# Fitting a minibinder to an acidic surface

How can a small helical protein grip a surface that mixes charged, water-loving groups with a few nonpolar ones? That is the problem at this site on a secreted protein from Mesorhizobium, where acidic loops and a helix flank several strands. The structures and binding effects described here all come from computation, not measurement.

Target: MQRLQHIGRLSVAAILSLSAITTSTATAKPFTYVNARFGQSCTFPDEIFSDPLPEPENGDGQQWLSADGAELTCSGINNVDDETPRSFVDEEKTSTEAGYKVTYSKTGKNWAVLSGTRDGKIFYERRLFGKDGVIRTVFIEYPPSLKTKYDPLVGAIAKSLRGP

Starting binder, the initial baseline: DDDDDDDVGLTPEEREFVDELMRLKERLAAKGYIATGALVRRAIRSTRARARAAAGDDDEEESRERAEALRARRARLERRVEENEQ

## Y33R + R76Y

Q: What does Y33R + R76Y, in a binder loop and helix 4, do?

A: Predicted affinity falls. Binder Y33 lies against target E57 and N58, while R76 grazes target D81. The variant cannot be placed reliably on the target, so no new contacts explain the result. The baseline stays.

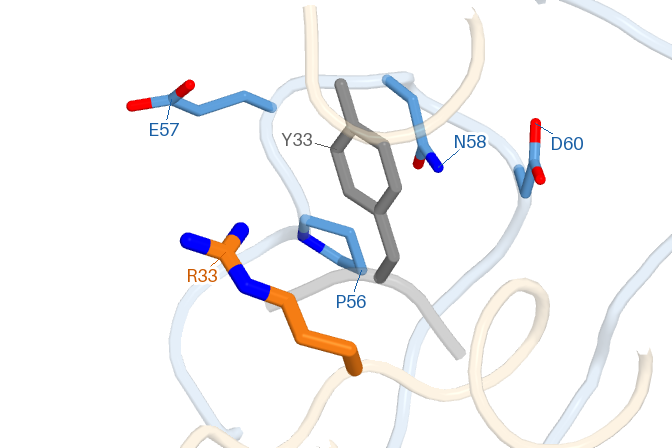
Y33R near target P56, E57, N58 and D60, with the old side chain gray, the new one orange and target residues blue. Dashes in these pictures mark polar contacts in a single prediction; a bond that most other predictions lack is treated as absent in the text.

## G32R + Y33S

Q: How does the loop variant G32R + Y33S compare?

A: It is far superior by the score and becomes the baseline. Binder G32 only brushes target P56, whereas R32 lies along target P54, E55 and P56 and hydrogen-bonds to the E55 backbone. S33 gives up the tyrosine's packing, and binder E85 gains a hydrogen bond to target N58. The long arginine plausibly grips this loop better, though neither replacement is tested alone.

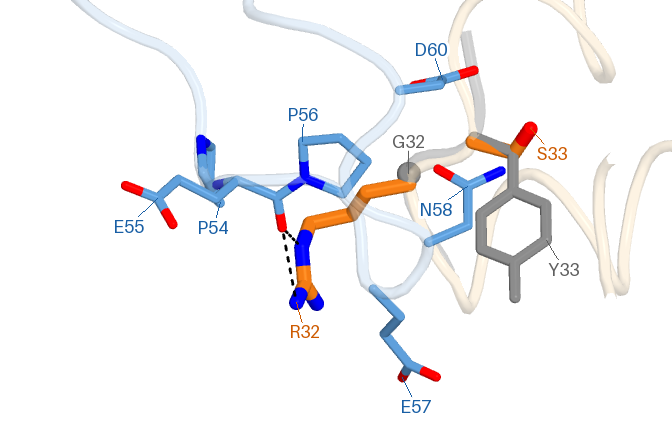
G32R + Y33S beside target P54 through N58 and D60.

## E85I

Q: What follows from E85I, near the end of helix 4?

A: Predicted affinity is about level, and E85 stays. Isoleucine loses the hydrogen bond to target N58 and hardly reaches it. Binder N84 gains a backbone hydrogen bond to that residue, which may compensate.

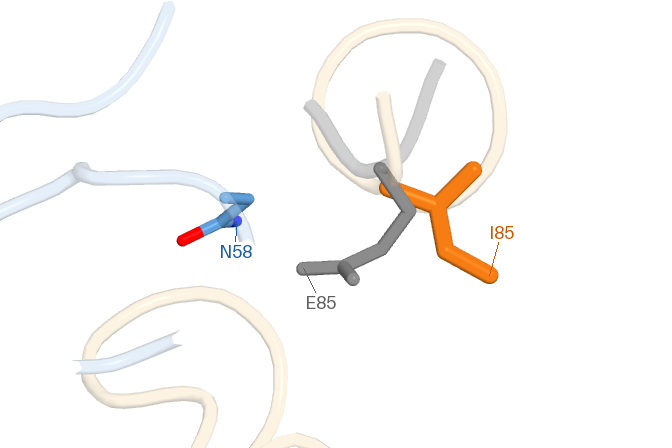
E85I beside target N58.

## A43L + A49S

Q: How does A43L + A49S, in helix 3, fare?

A: Predicted affinity rises, and both replacements are kept. Binder A49 rests on target E97, while the more polar S49 hydrogen-bonds to the side chain and backbone of target T96. Neither residue at binder position 43 makes a lasting target contact. The serine is the more obvious explanation, but leucine could act indirectly.

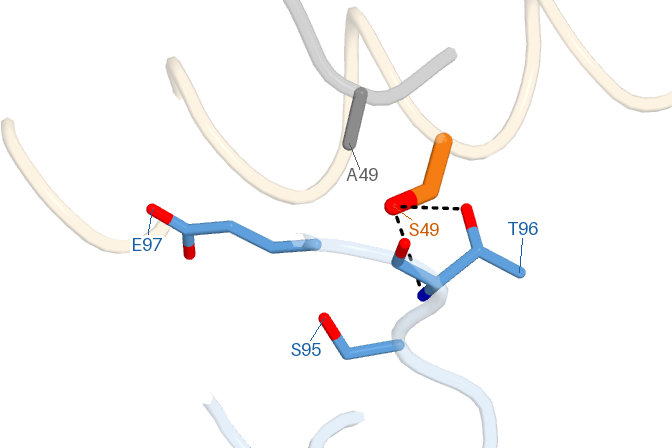
A49S near target S95, T96 and E97.

## R80E

Q: What does the charge reversal R80E do in helix 4?

A: The variant is inferior by the score and is dropped. Binder R80 packs against target V80 and D81 and forms salt bridges with target D81 and E83. Glutamate only skims target I77, N78 and V80. In this background, new salt bridges from binder R73 and R76 apparently do not repay the loss.

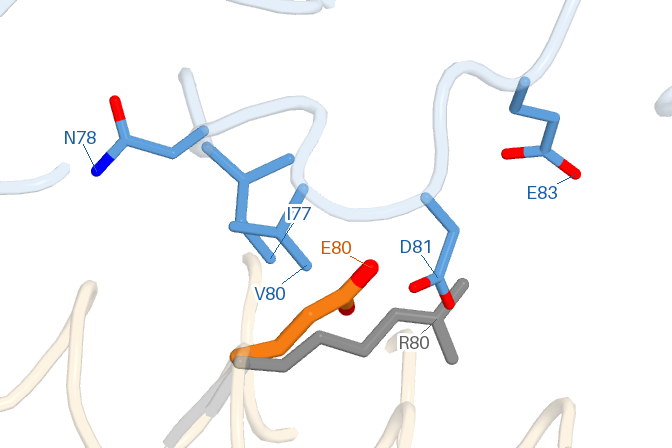
R80E near target I77, N78, V80, D81 and E83.

## R41E

Q: What does the charge reversal R41E do in helix 3?

A: Predicted affinity rises, and E41 joins the baseline. Binder R41 has no stable partner on the target, whereas glutamate forms a salt bridge with target R118. Binder R52 also gains one with target E97. Local charge seems to matter here more than the site's overall acidity.

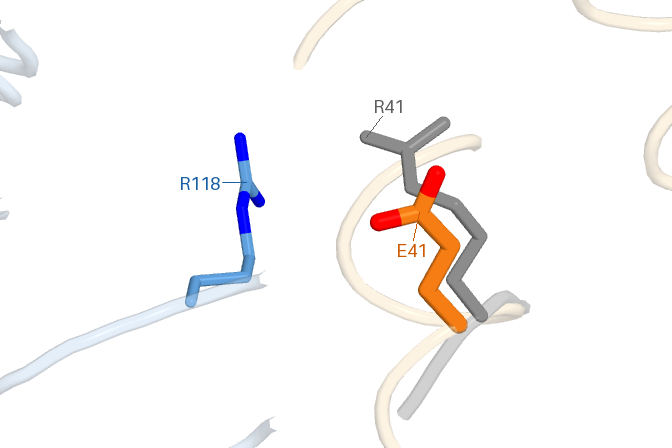
R41E beside target R118.

## A35R + R80K

Q: How does A35R + R80K, spanning helices 3 and 4, compare?

A: It is inferior by the score, so neither is kept. Like alanine, binder R35 contacts target D60 and I77, but it also reaches S75 and brings positive charge near target R127. K80 retains only the salt bridge to target D81. Either repulsion or lost contacts could be responsible.

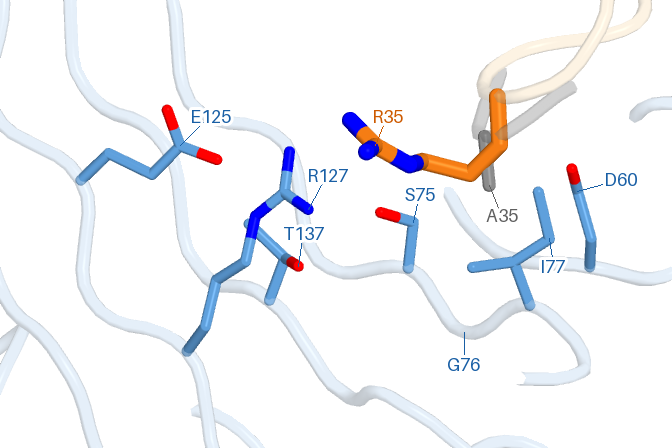
A35R among target D60, S75, I77, E125 and R127.

## R42H

Q: What is the effect of R42H, in helix 3?

A: Predicted affinity falls sharply, and R42 stays. Despite nearby target R127, the arginine forms salt bridges with target E83, E91 and E92 and leans on F88. Histidine instead hydrogen-bonds to target E97. Shorter and mostly neutral, it probably cannot engage the acidic cluster.

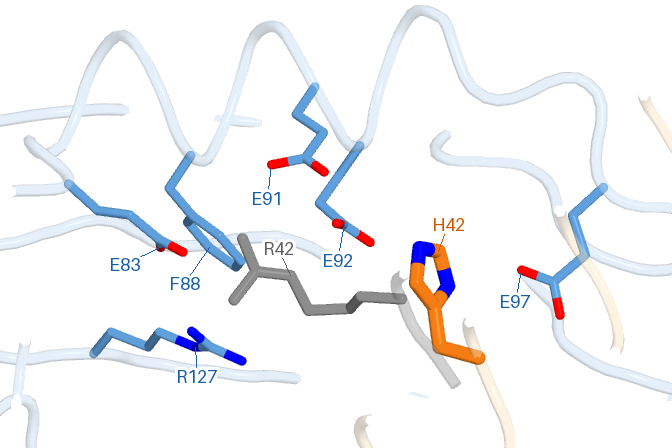
R42H among target E83, F88, E91, E92, E97 and R127.

## S49I

Q: What happens with S49I, farther along helix 3?

A: By the score, the variant is inferior, so serine remains. Isoleucine still touches target S95 but loses the hydrogen bonds to T96, likely because it has no hydroxyl. The salt bridge from binder E41 to target R118 also disappears.

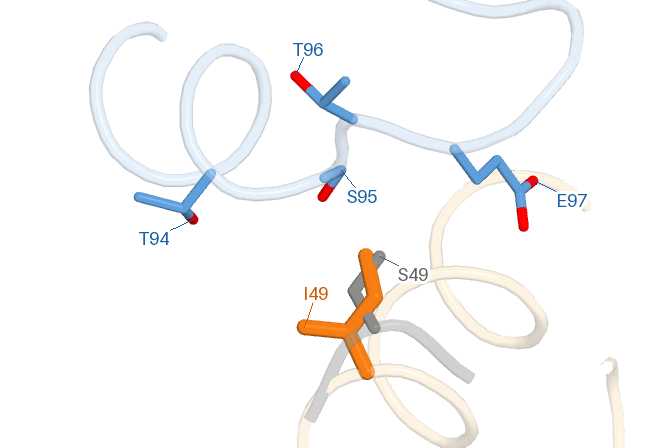
S49I beside target T94 through E97.

## I34K + S49E

Q: How does I34K + S49E, in helix 3, fare?

A: It is far inferior by the score and is discarded. Binder I34 nestles among target P56, G61, Q62, T73 and S75, with a backbone hydrogen bond to D60. Lysine trades all this for packing and hydrogen bonding with target Q63. E49 still bonds to target T96, though no longer to its backbone. Losing the snug nonpolar fit is a likely cost, but the two effects cannot be separated.

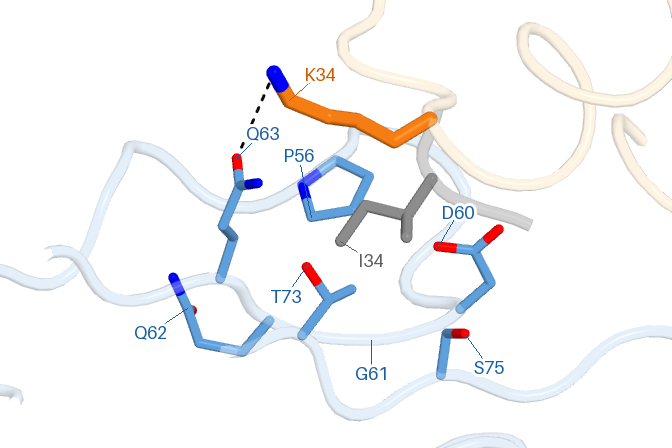
I34K among target P56, D60 through Q63, T73 and S75.

## S33R + N84S

Q: What comes of S33R + N84S, in the loop and helix 4?

A: Predicted affinity falls steeply, and the baseline stands. Binder N84 packs against target I77 and N78 and hydrogen-bonds to N78 and R37, while serine merely grazes target N58. R33 touches N58 more fully than S33 does, but binder K31 and I34 lose backbone hydrogen bonds to target E57 and D60. Either region may account for the fall.

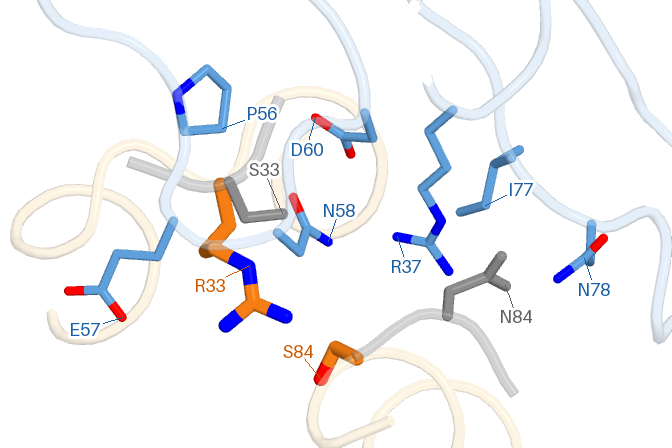
S33R + N84S near target R37, E57, N58, D60, I77 and N78.

## R80Y + N84M

Q: How does R80Y + N84M, in helix 4, compare?

A: It is about equal by the score and is not adopted. Tyrosine exchanges the salt bridges of binder R80 for packing against target I77, N78 and V80. Methionine loses the hydrogen bonds of N84 and scarcely meets target N58. Added packing may offset these losses, which suggests that neither original residue is indispensable.

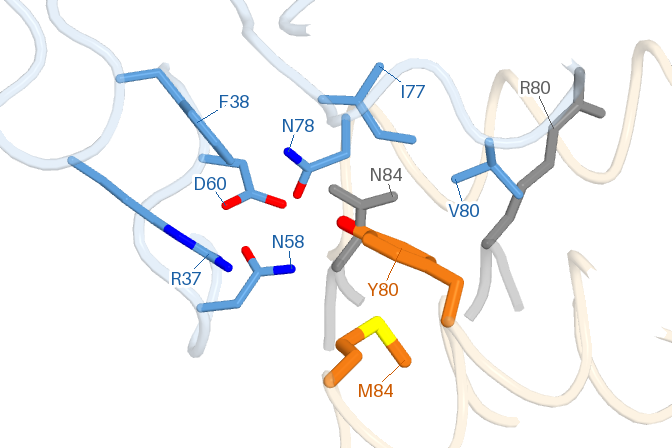
R80Y + N84M near target R37, N58, I77, N78 and V80.

## E83A

Q: What does E83A do in the binder's helix 4?

A: Predicted affinity is essentially unchanged, and the baseline stays. The glutamate rests against target V80, while alanine makes a backbone hydrogen bond to target N78. This side chain appears to contribute little.

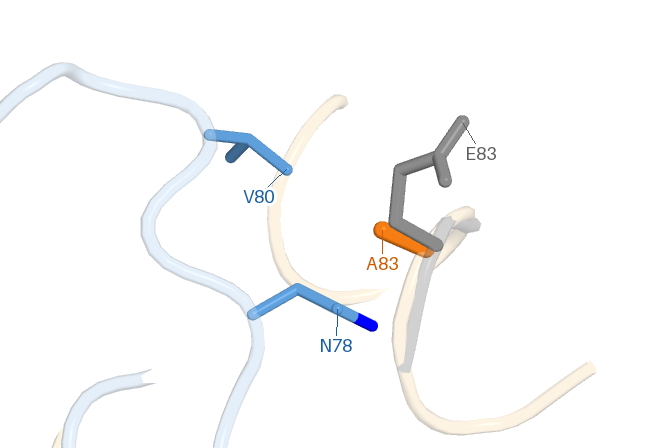
Binder E83A beside target N78 and V80.

## A35R

Q: What does A35R do alone, early in helix 3?

A: Predicted affinity falls, so alanine remains. Arginine preserves the contacts with target D60 and I77 but again approaches target R127, while binder I34 loses its hold on target D60 and S75. Repulsion and crowding are plausible causes, and the replacement is unfavorable even without R80K.

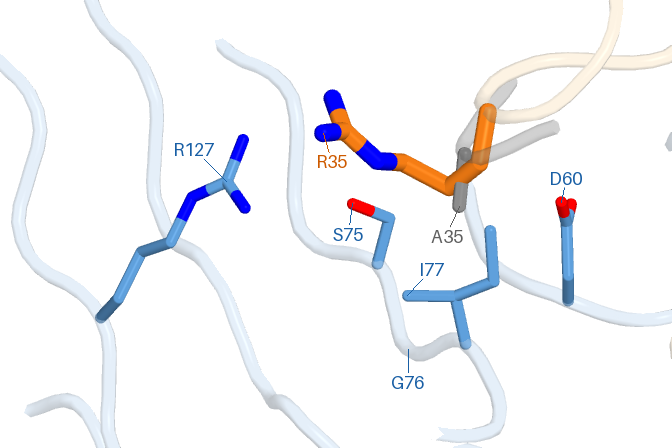
A35R among target D60, S75, G76, I77 and R127.

## R79I + R80E

Q: How does R79I + R80E, in helix 4, fare?

A: It is superior by the score and becomes the baseline. The arginines give up salt bridges to target D81 and, for R80, target E83. Both I79 and E80 pack against target V80, and binder R73 gains a salt bridge with target D81. Since R80E alone lowers predicted affinity, isoleucine meeting valine may make the difference, although the baseline also differs by R41E.

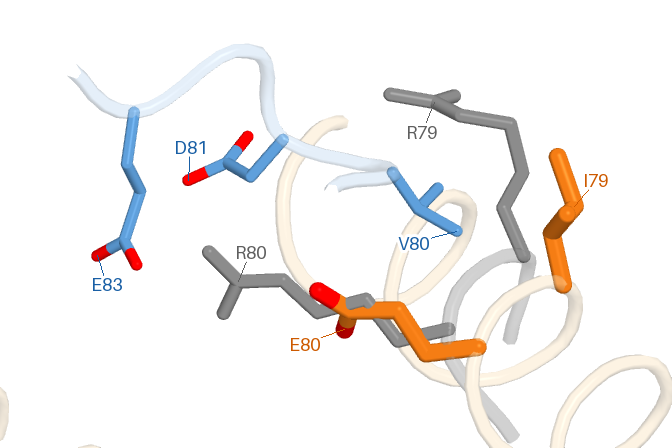
R79I + R80E near target V80, D81 and E83.

## What this target wants

The best design carries G32R + Y33S + R41E + A43L + A49S + R79I + R80E. Its interface is confidently modelled, and it is far superior to the start by the score.

Final binder: DDDDDDDVGLTPEEREFVDELMRLKERLAAKRSIATGALVERLIRSTRSRARAAAGDDDEEESRERAEALRARRARLEIEVEENEQ

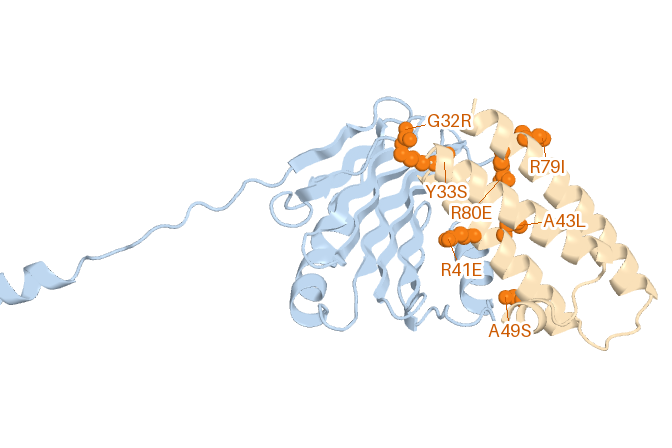
The final complex, with the target pale blue, the binder pale orange and side chains that differ from the start as orange spheres.

The predictions favor a binder with nonpolar I34 tucked against the target's strands and a small residue at 35. In the adjoining loop, they favor long R32 along target P54 through P56, paired with small S33. Helix 3 does best with matched polar partners: positive R42 at the acidic cluster, negative E41 at target R118, and the S49 hydroxyl at target T96.

Helix 4 is more adaptable. Packing around target V80 can apparently stand in for salt bridges, and binder positions 83 and 85 tolerate the replacements tried. Binder N84 supplies hydrogen bonds to target N78 that seem worth keeping unless other contacts compensate.

The predictions argue against a bulky cation at binder position 35, a short neutral residue at 42, isoleucine at 49 and R80E alone. From a paired variant only, they also caution against a charge at 34.